User: The target is a PTS EIIB type-2 domain-containing protein from the Terrabacteria group.

Target sequence: MNTQTYEALIACRTGMGSSMMLKIKVQQVVKAHDFPIELHHDTLDAVKSFKGDLFITMSDLADELKDDVPYVIGIDNLMNKEEITKKLQKFLDDKAHEA

Starting minibinder sequence: SHPRLRELIAAVDRHVAGIVRAAERELRPGESFSEAFSRVMQRPFDRIVAALMRRFGRPPGVPAPQGDDNKEAFEEILQVISDQSDAALERHRQ

Here is the predicted structure of the unmutated complex.
């Protein structure tokens, strides 16, 4: 398994409050499972210049970005930590298999 | 601790309670309360954050005020909202 720390950007199209809450929930999951992911939060303008590994957003924007970024996670229910956990674990599994 | 922060935290309790009542009213067939809450809470949370930014931040196009205190206050309020929302969801599951 790759032990590197991945860089993730959290951004949403319309709701700064929704994206900040998403960051809080994702951070709680990352800490609870000790995932090797460092979270950043910014506006959508940062998507074009972000050189990291992962974009995390709500599902509607994720569908629009999937062809523009190397990896995107779309969250359907930001209050559902099991959903967030499963999707972050899948990202880590996918990265481990890209050797 | 910070008097303005305590006042904002008290206001958060009212907003979360309002979101709980709205989620109860707008619950759809087959939808969990958590799903309804998450759908309903997005606009109220955006309004809360916009209000916080007017009090602690700057308009778009102007650099945000340099200050770890403002960023920390934002994160504390959001953490309180998150914790109170989780508690409300837990109580509703019973």
């Amino acid at each position: 398994m790759n032990t590197q720390t991945y860089e993730a950007l959290i951004a949403c199209r319309t709701g700064m409050g929704s994206s900040m809450m998403l960051k809080i929930k994702v951070q709680q999951v990352v800490k609870a499972h000790d995932f090797p992911i460092e979270l950043h939060h910014d506006t959508l303008d940062a998507v074009k210049s972000f050189k990291g590994d992962l974009f995390i957003t709500m599902s509607d924007l994720a569908d629009e970005l999937k062809d523009d970024v190397p990896y995107v996670i779309g969250i359907d229910n930001l209050m559902n930590k099991e959903e967030i956990t499963k999707k972050l674990q899948k990202f880590l599994d996918d990265k481990a298999h890209e050797a | 601790s910070h008097p303005r922060l305590r006042e904002l935290i008290a206001a958060v309790d009212r907003h979360v309670a309002g979101i709980v009542r709205a989620a109860e009213r707008e619950l759809r067939p087959g939808e969990s309360f958590s799903e309804a809450f998450s759908r309903v809470m997005q606009r109220p949370f955006d309004r809360i954050v916009a209000a916080l930014m007017r009090r602690f931040g700057r308009p778009p196009g102007v650099p945000a005020p340099q200050g770890d205190d403002n960023k920390e206050a934002f994160e504390e309020i959001l953490q309180v909202i998150s914790d109170q929302s989780d508690a409300a969801l837990e109580r509703h599951r019973q």

Model: All structures and binding effects discussed here are computed predictions, not experimental findings.

User: The binder's Gln42, in helix 2, grazes target Ser18. Does Q42E undermine what the starting design already does well?

Model: No, it is predicted to keep pace. Glutamate brushes target Thr14 and Ser18, while binder Asp46 loses its hydrogen bond to the Ser18 side chain. The charge seems to add little, and the start remains the baseline.

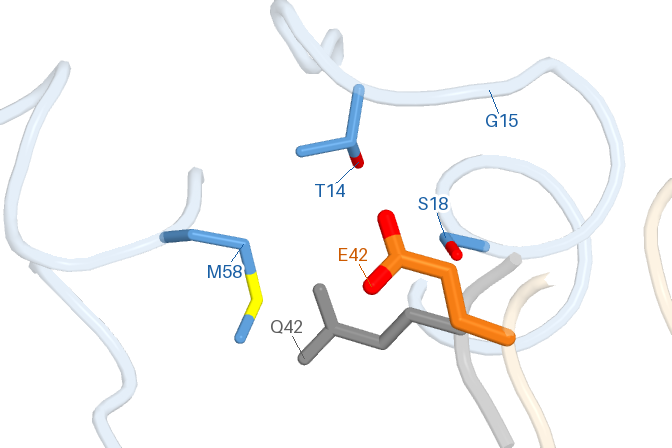
Q42E is shown with the old side chain gray, the new one orange, and target Thr14, Gly15, Ser18 and Met58 blue. Here and below, any dashes link polar atoms that lie close in one sampled model; the description keeps to bonds found in a majority of the models.

User: In binder helix 3, Leu78 rests against target Met20 and Ile24, and Leu89 against target Met79. Does L78V with L89E help or hurt?

Model: It hurts predicted binding badly, and no reliable bound arrangement emerges. Placing a charge beside methionine may be costly, but this candidate cannot separate the two substitutions.

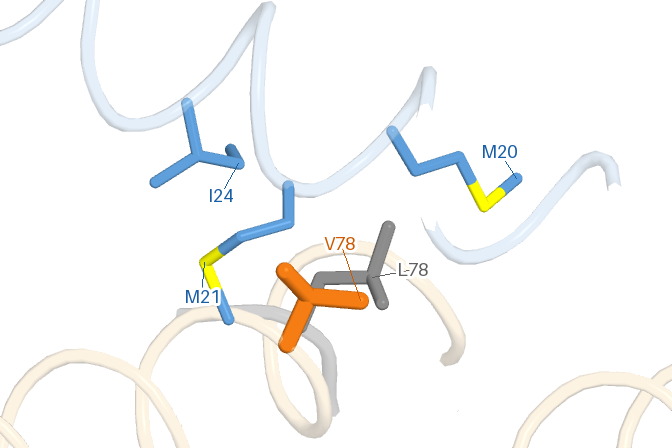
L78V is shown with target Met20, Met21 and Ile24.

User: Binder Phe37 in helix 2 lies against target Met79, and binder Gln79 in helix 3 skims target Ile24 and Gln28. Does F37D with Q79M render the binder less effective?

Model: Yes, far less effective in the prediction, with no dependable placement on the target. Trading an aromatic ring for a charge could spoil hydrophobic packing, though neither substitution is isolated.

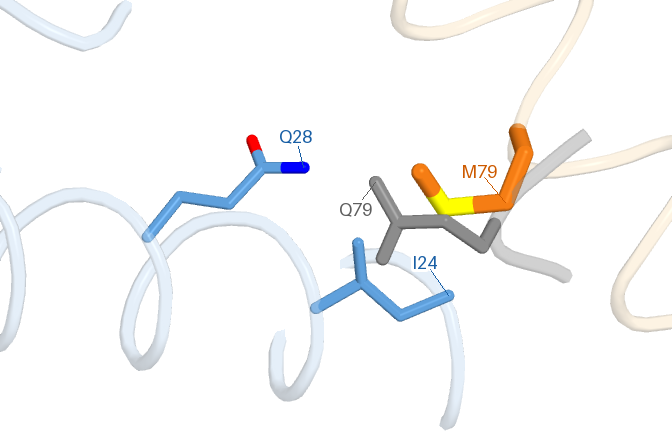
Q79M is shown with target Ile24 and Gln28.

User: Predict the outcome on complex formation of Q79T alone, at that same lightly engaged glutamine.

Model: It is predicted to leave complex formation about unaffected. Threonine keeps only a faint contact with target Ile24, suggesting that glutamine's reach toward target Gln28 matters little.

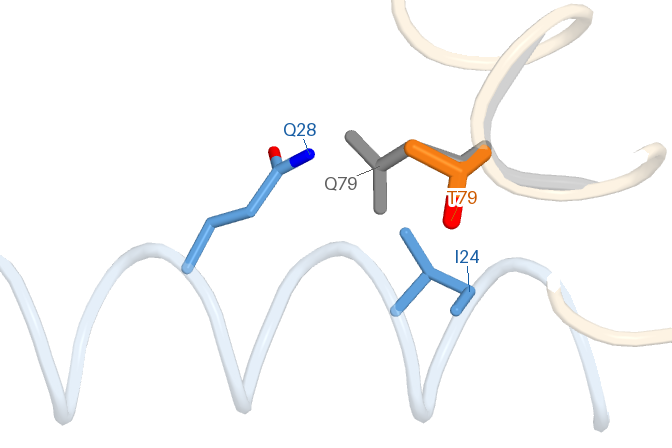
Q79T is shown with target Ile24 and Gln28.

User: Binder Asp86 in helix 3 forms salt bridges with target Lys25 and Lys81. Suppose D86L were introduced. What would happen to binding?

Model: It is predicted to weaken sharply, with no trustworthy bound structure. Leucine cannot pair with lysine's positive charge, so the substitution probably removes an electrostatic anchor.

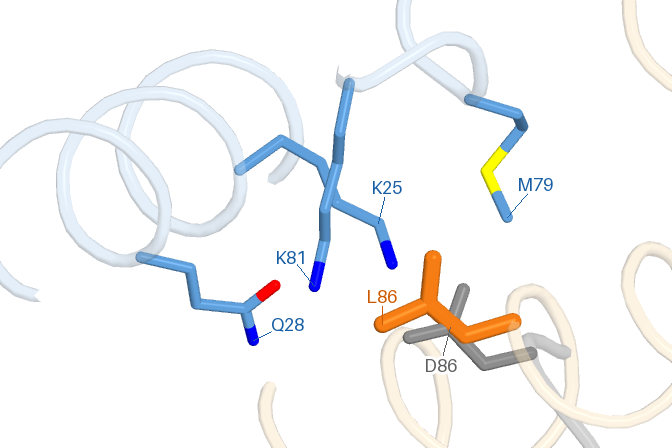
D86L is laid onto the earlier design's pose, with target Lys25, Gln28, Met79 and Lys81.

User: Binder Ser38 in helix 2 hydrogen-bonds to target Asn77, and binder Leu78 meets target Met20 and Ile24. Does S38Q with L78V undermine the baseline?

Model: No, it keeps pace in the prediction. Gln38 lies against target Asn77 and Leu78 and hydrogen-bonds to the target backbone at Asp76 and Leu78. Val78 touches target Met20, Met21 and Ile24. Valine is tolerated here, which casts suspicion on L89E in the earlier pair without proving it responsible.

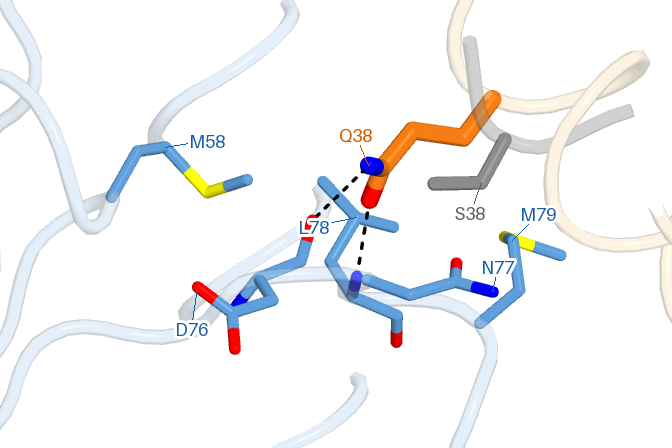
S38Q is shown with target Met58, Asp76, Asn77, Leu78 and Met79.

User: Binder Ser82 in helix 3 touches target Met21 and hydrogen-bonds to Lys25 and Gln28. Does S82Q help or hurt?

Model: Neither, as modelled. Glutamine trades those contacts for packing against target Ile24. Binder Ser38 settles against target Asn77, and binder Asp86 loses its bridge to target Lys81, so gains and losses may cancel.

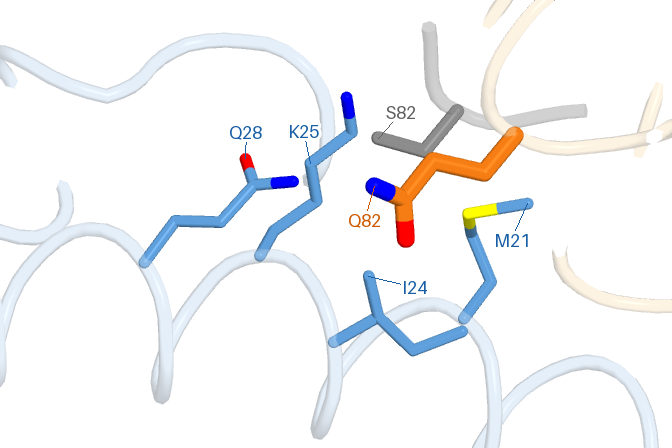
S82Q is shown with target Met21, Ile24, Lys25 and Gln28.

User: Does S38M, which removes the hydroxyl that bonds to target Asn77, render the binder less effective?

Model: No, it is predicted to be about equally effective. Methionine spreads over target Asn77, Leu78 and Met79, while binder Asp46 loses its bond to the target Ser18 side chain. Added packing perhaps just offsets lost hydrogen bonding. The start is still the baseline.

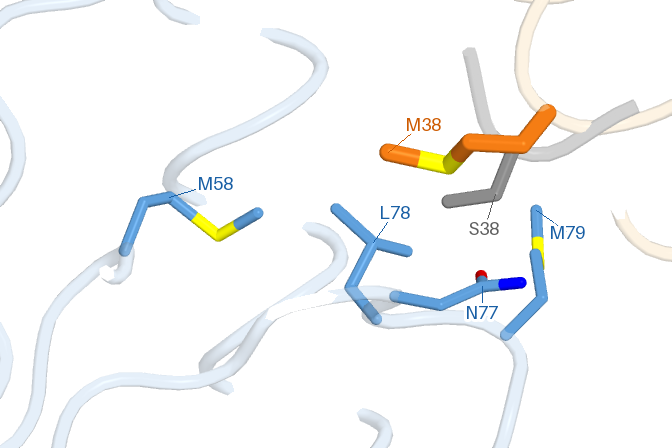
S38M is shown with target Met58, Asn77, Leu78 and Met79.

User: In binder helix 2, Phe45 leans on target Met21. Its neighbour Asp46 touches target Gly15 and hydrogen-bonds to the backbone of Gly17 and Ser18 and to the Ser18 side chain. Predict the outcome of F45L with D46E on complex formation.

Model: Complex formation is predicted to be favoured, and this candidate becomes the baseline. Leu45 contacts target Gly17 and Met21. Glu46 stays against Gly15 and gives up the Ser18 side-chain bond, but extends its backbone bonding to target Met16.

Backbone NH groups at the start of a helix suit a carboxylate, and the longer glutamate may reach them better. The smaller leucine may also fit more easily, so the credit belongs to the pair.

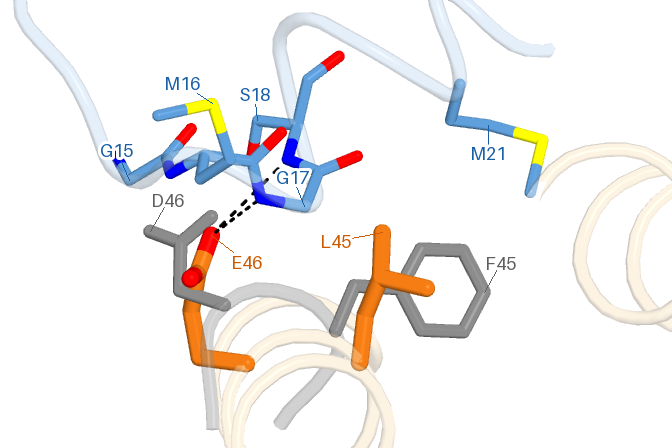
D46E and F45L are shown with target Gly15, Met16, Gly17, Ser18 and Met21.

User: Binder Leu78 now contacts target Met20, Met21 and Ile24. Suppose L78V were introduced alone. What would happen to binding?

Model: It is expected to improve, and L78V joins the baseline. Valine keeps the same partners, but helix 2 contacts change. Binder Glu35 and Ser38 nestle against target Asn77, and Ser38 moves its hydrogen bond from Asn77 to the target Leu78 backbone. Binder Phe37 and Val49 lose touch with target Met79 and Met16, respectively.

A smaller hydrophobic side chain may let the helices settle differently. Neither earlier candidate with valine shows a gain, so the benefit may depend on the surrounding residues.

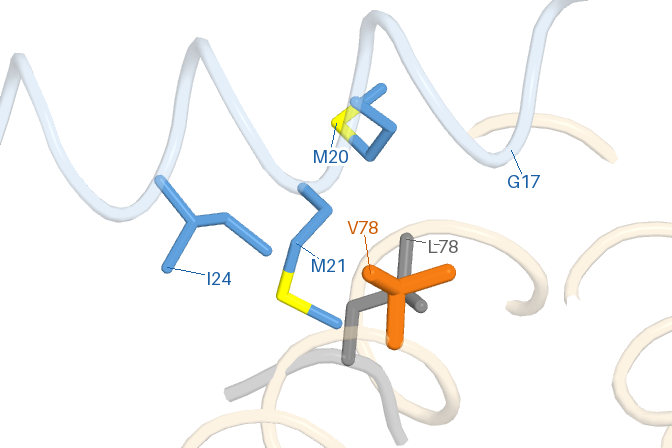
L78V is shown with target Gly17, Met20, Met21 and Ile24.

User: Binder Glu75 in helix 3 lies along target Met20 and forms a salt bridge with target Lys23. Does E75D undermine what the baseline does well?

Model: Yes, it severely undermines predicted binding. Aspartate makes no lasting target contact, and the new contacts of binder Glu35 and Ser38 disappear, despite gains at binder Val49 and Ser82. The charge is unchanged, so shorter reach is the likely problem.

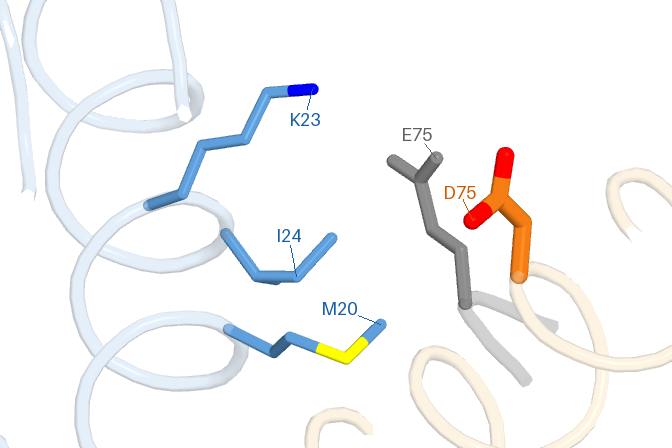
E75D is shown with target Met20, Lys23 and Ile24.

User: Binder Phe74 in helix 3 covers target Met16, Gly17 and Met20. Does F74Y help or hurt?

Model: Neither, by the prediction. Tyrosine keeps Met16 and Gly17 and hydrogen-bonds to the Gly17 backbone, but leaves Met20. Binder Leu45 also loses target Met21, and the binder Gln42 backbone loses its bond to target Ser18. The new bond seems only to compensate.

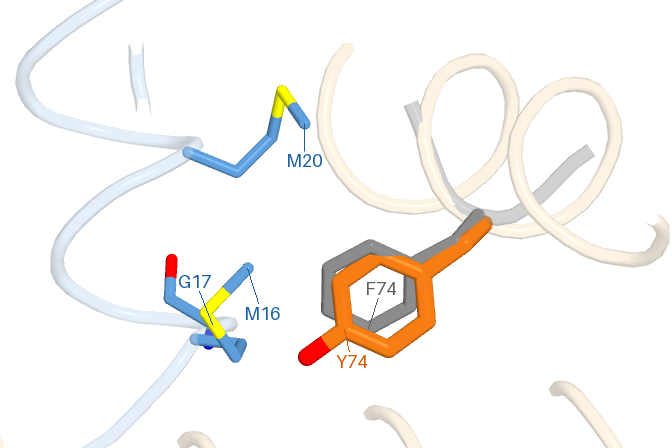
F74Y is shown with target Met16, Gly17 and Met20.

User: Binder Ser82 currently touches target Met21 and hydrogen-bonds to Lys25. Does S82W render the binder less effective?

Model: Yes, much less effective as computed. Tryptophan contacts target Met21, Ile24, Lys25, Leu78 and Met79 and bonds to the Met21 backbone. However, binder Glu35 loses target Asn77, and binder Phe37 and Ser38 revert to their starting contacts. Since flexible glutamine is tolerated in the starting design, the rigid, bulky ring may be disturbing how helix 2 sits.

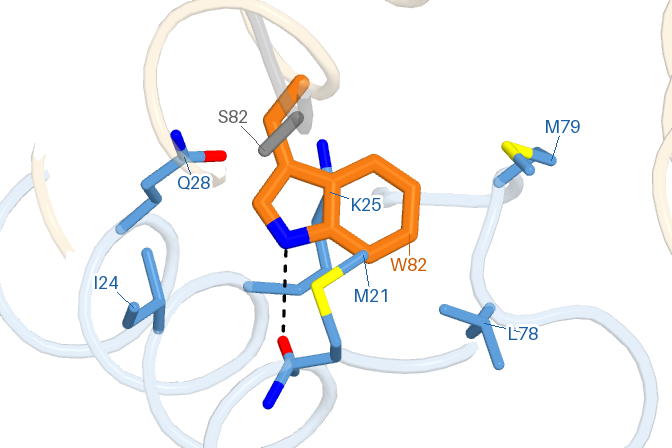
S82W is shown with target Met21, Ile24, Lys25, Gln28, Leu78 and Met79.

User: Binder Met41 in helix 2 only brushes target Met21 and Met79. Predict the outcome of M41L on complex formation.

Model: Complex formation is predicted to be disfavoured. Leucine grazes target Leu78 and Met79, and binder Ser38 regains its hydrogen bond to target Asn77. These small changes do not explain the decline.

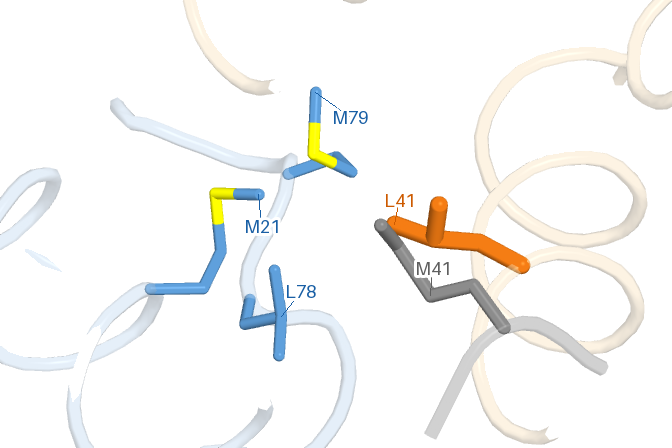
M41L is shown with target Met21, Leu78 and Met79.

User: Binder Gln42 now rests on target Met58, and its backbone hydrogen-bonds to target Ser18. Suppose Q42M were introduced. What would happen to binding?

Model: It is predicted to improve, and Q42M is carried into the baseline. Methionine exchanges those contacts for packing against target Leu78. A flexible nonpolar chain plausibly suits that leucine better than either glutamine or glutamate does.

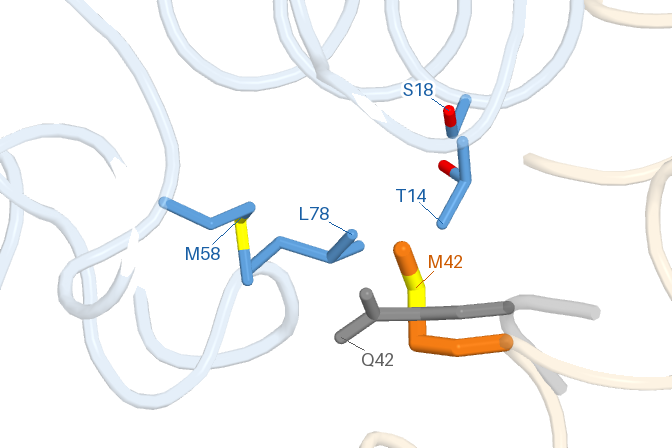
Q42M is shown with target Thr14, Ser18, Met58 and Leu78.

User: Ser32 lies in a binder loop with no persistent target contact. Does S32T undermine the baseline?

Model: No, modelled binding keeps pace. Threonine also stays clear of the target, so its extra methyl probably has nothing to engage. The baseline keeps serine.

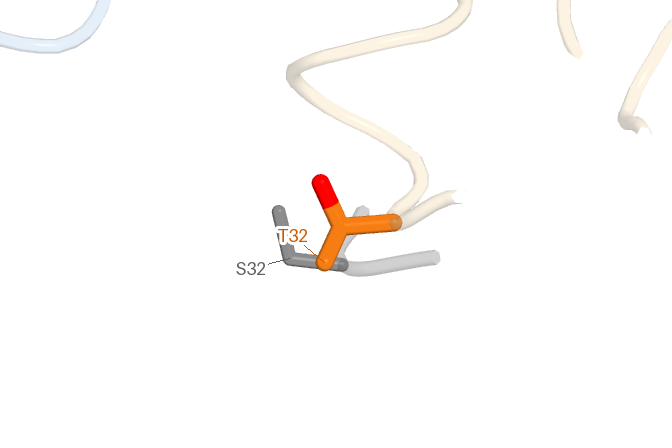
S32T is shown, with no target residue close enough to draw.

User: Binder Asp69 in helix 3 also lacks a regular target partner. Does D69P together with S32T help or hurt?

Model: Neither, according to the prediction. Both new residues remain off the interface, although binder Met41 gains contact with target Leu78. Proline often disrupts helices but may be tolerated this early in one. The baseline is unchanged.

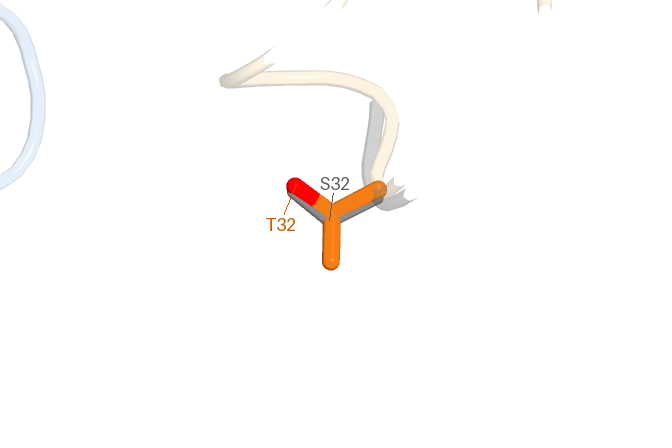
S32T from the paired candidate is shown, with no target residue near enough to draw.

User: Binder Asp86 retains its salt bridge with target Lys25. Does D86S render the binder less effective?

Model: Yes, it is predicted to be far less effective. Serine finds no stable partner, the binder shifts on the target, and binder Ser38 loses its packing against target Asn77. With both leucine and serine faring poorly, the missing negative charge is the likely common cause.

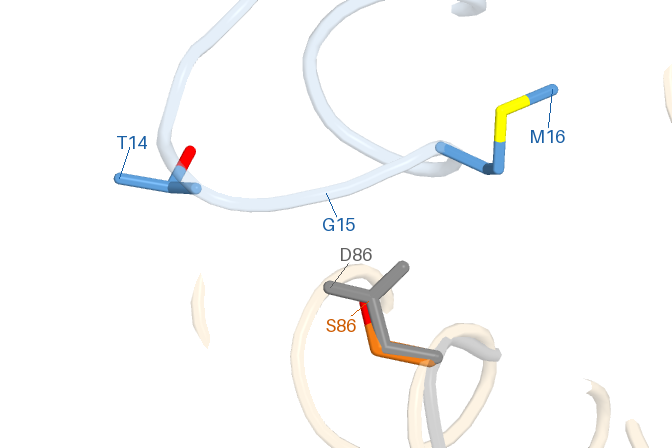
D86S is shown with the old binder laid onto the new pose, alongside target Thr14, Gly15 and Met16.

User: Which candidate is best overall?

Model: The baseline carrying Q42M, F45L, D46E and L78V. Its predicted binding is far better than the start's, and its interface is modelled with confidence.

Final sequence: SHPRLRELIAAVDRHVAGIVRAAERELRPGESFSEAFSRVMMRPLERIVAALMRRFGRPPGVPAPQGDDNKEAFEEIVQVISDQSDAALERHRQ

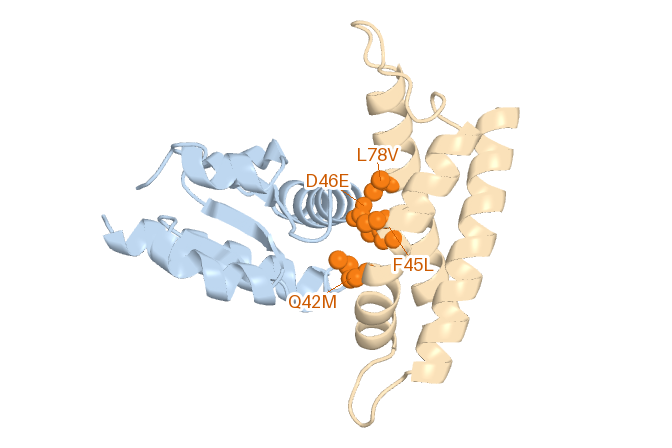
The whole final complex is shown with the target pale blue, the binder pale orange and side chains differing from the start as orange spheres.

User: What does this target want from a binder?

Model: The predictions favour well-placed acidic residues around a hydrophobic centre. Binder Glu46 hydrogen-bonds to the target backbone at Gly17 and Ser18, and binder Asp86 pairs with target Lys25. Binder position 75 favours glutamate's length, which reaches target Met20, although its bridge to Lys23 is absent from the final model.

For packing, they favour binder Met42 against target Leu78, and binder Val78 against target Met20, Met21 and Ile24. Binder Leu45 lies over target Gly17, Ser18 and Met21, though its benefit is seen only together with Glu46. Either phenylalanine or tyrosine serves at binder position 74, while positions 32, 38, 69 and 79 tolerate some variation.

The predictions argue against removing the charge at binder position 86, shortening Glu75, putting tryptophan at 82 or replacing Met41 with leucine. Acids at 37 and 89, near target Met79, are also suspect, though only from paired substitutions. Suitable reach and size appear to matter more here than simply touching more of the target.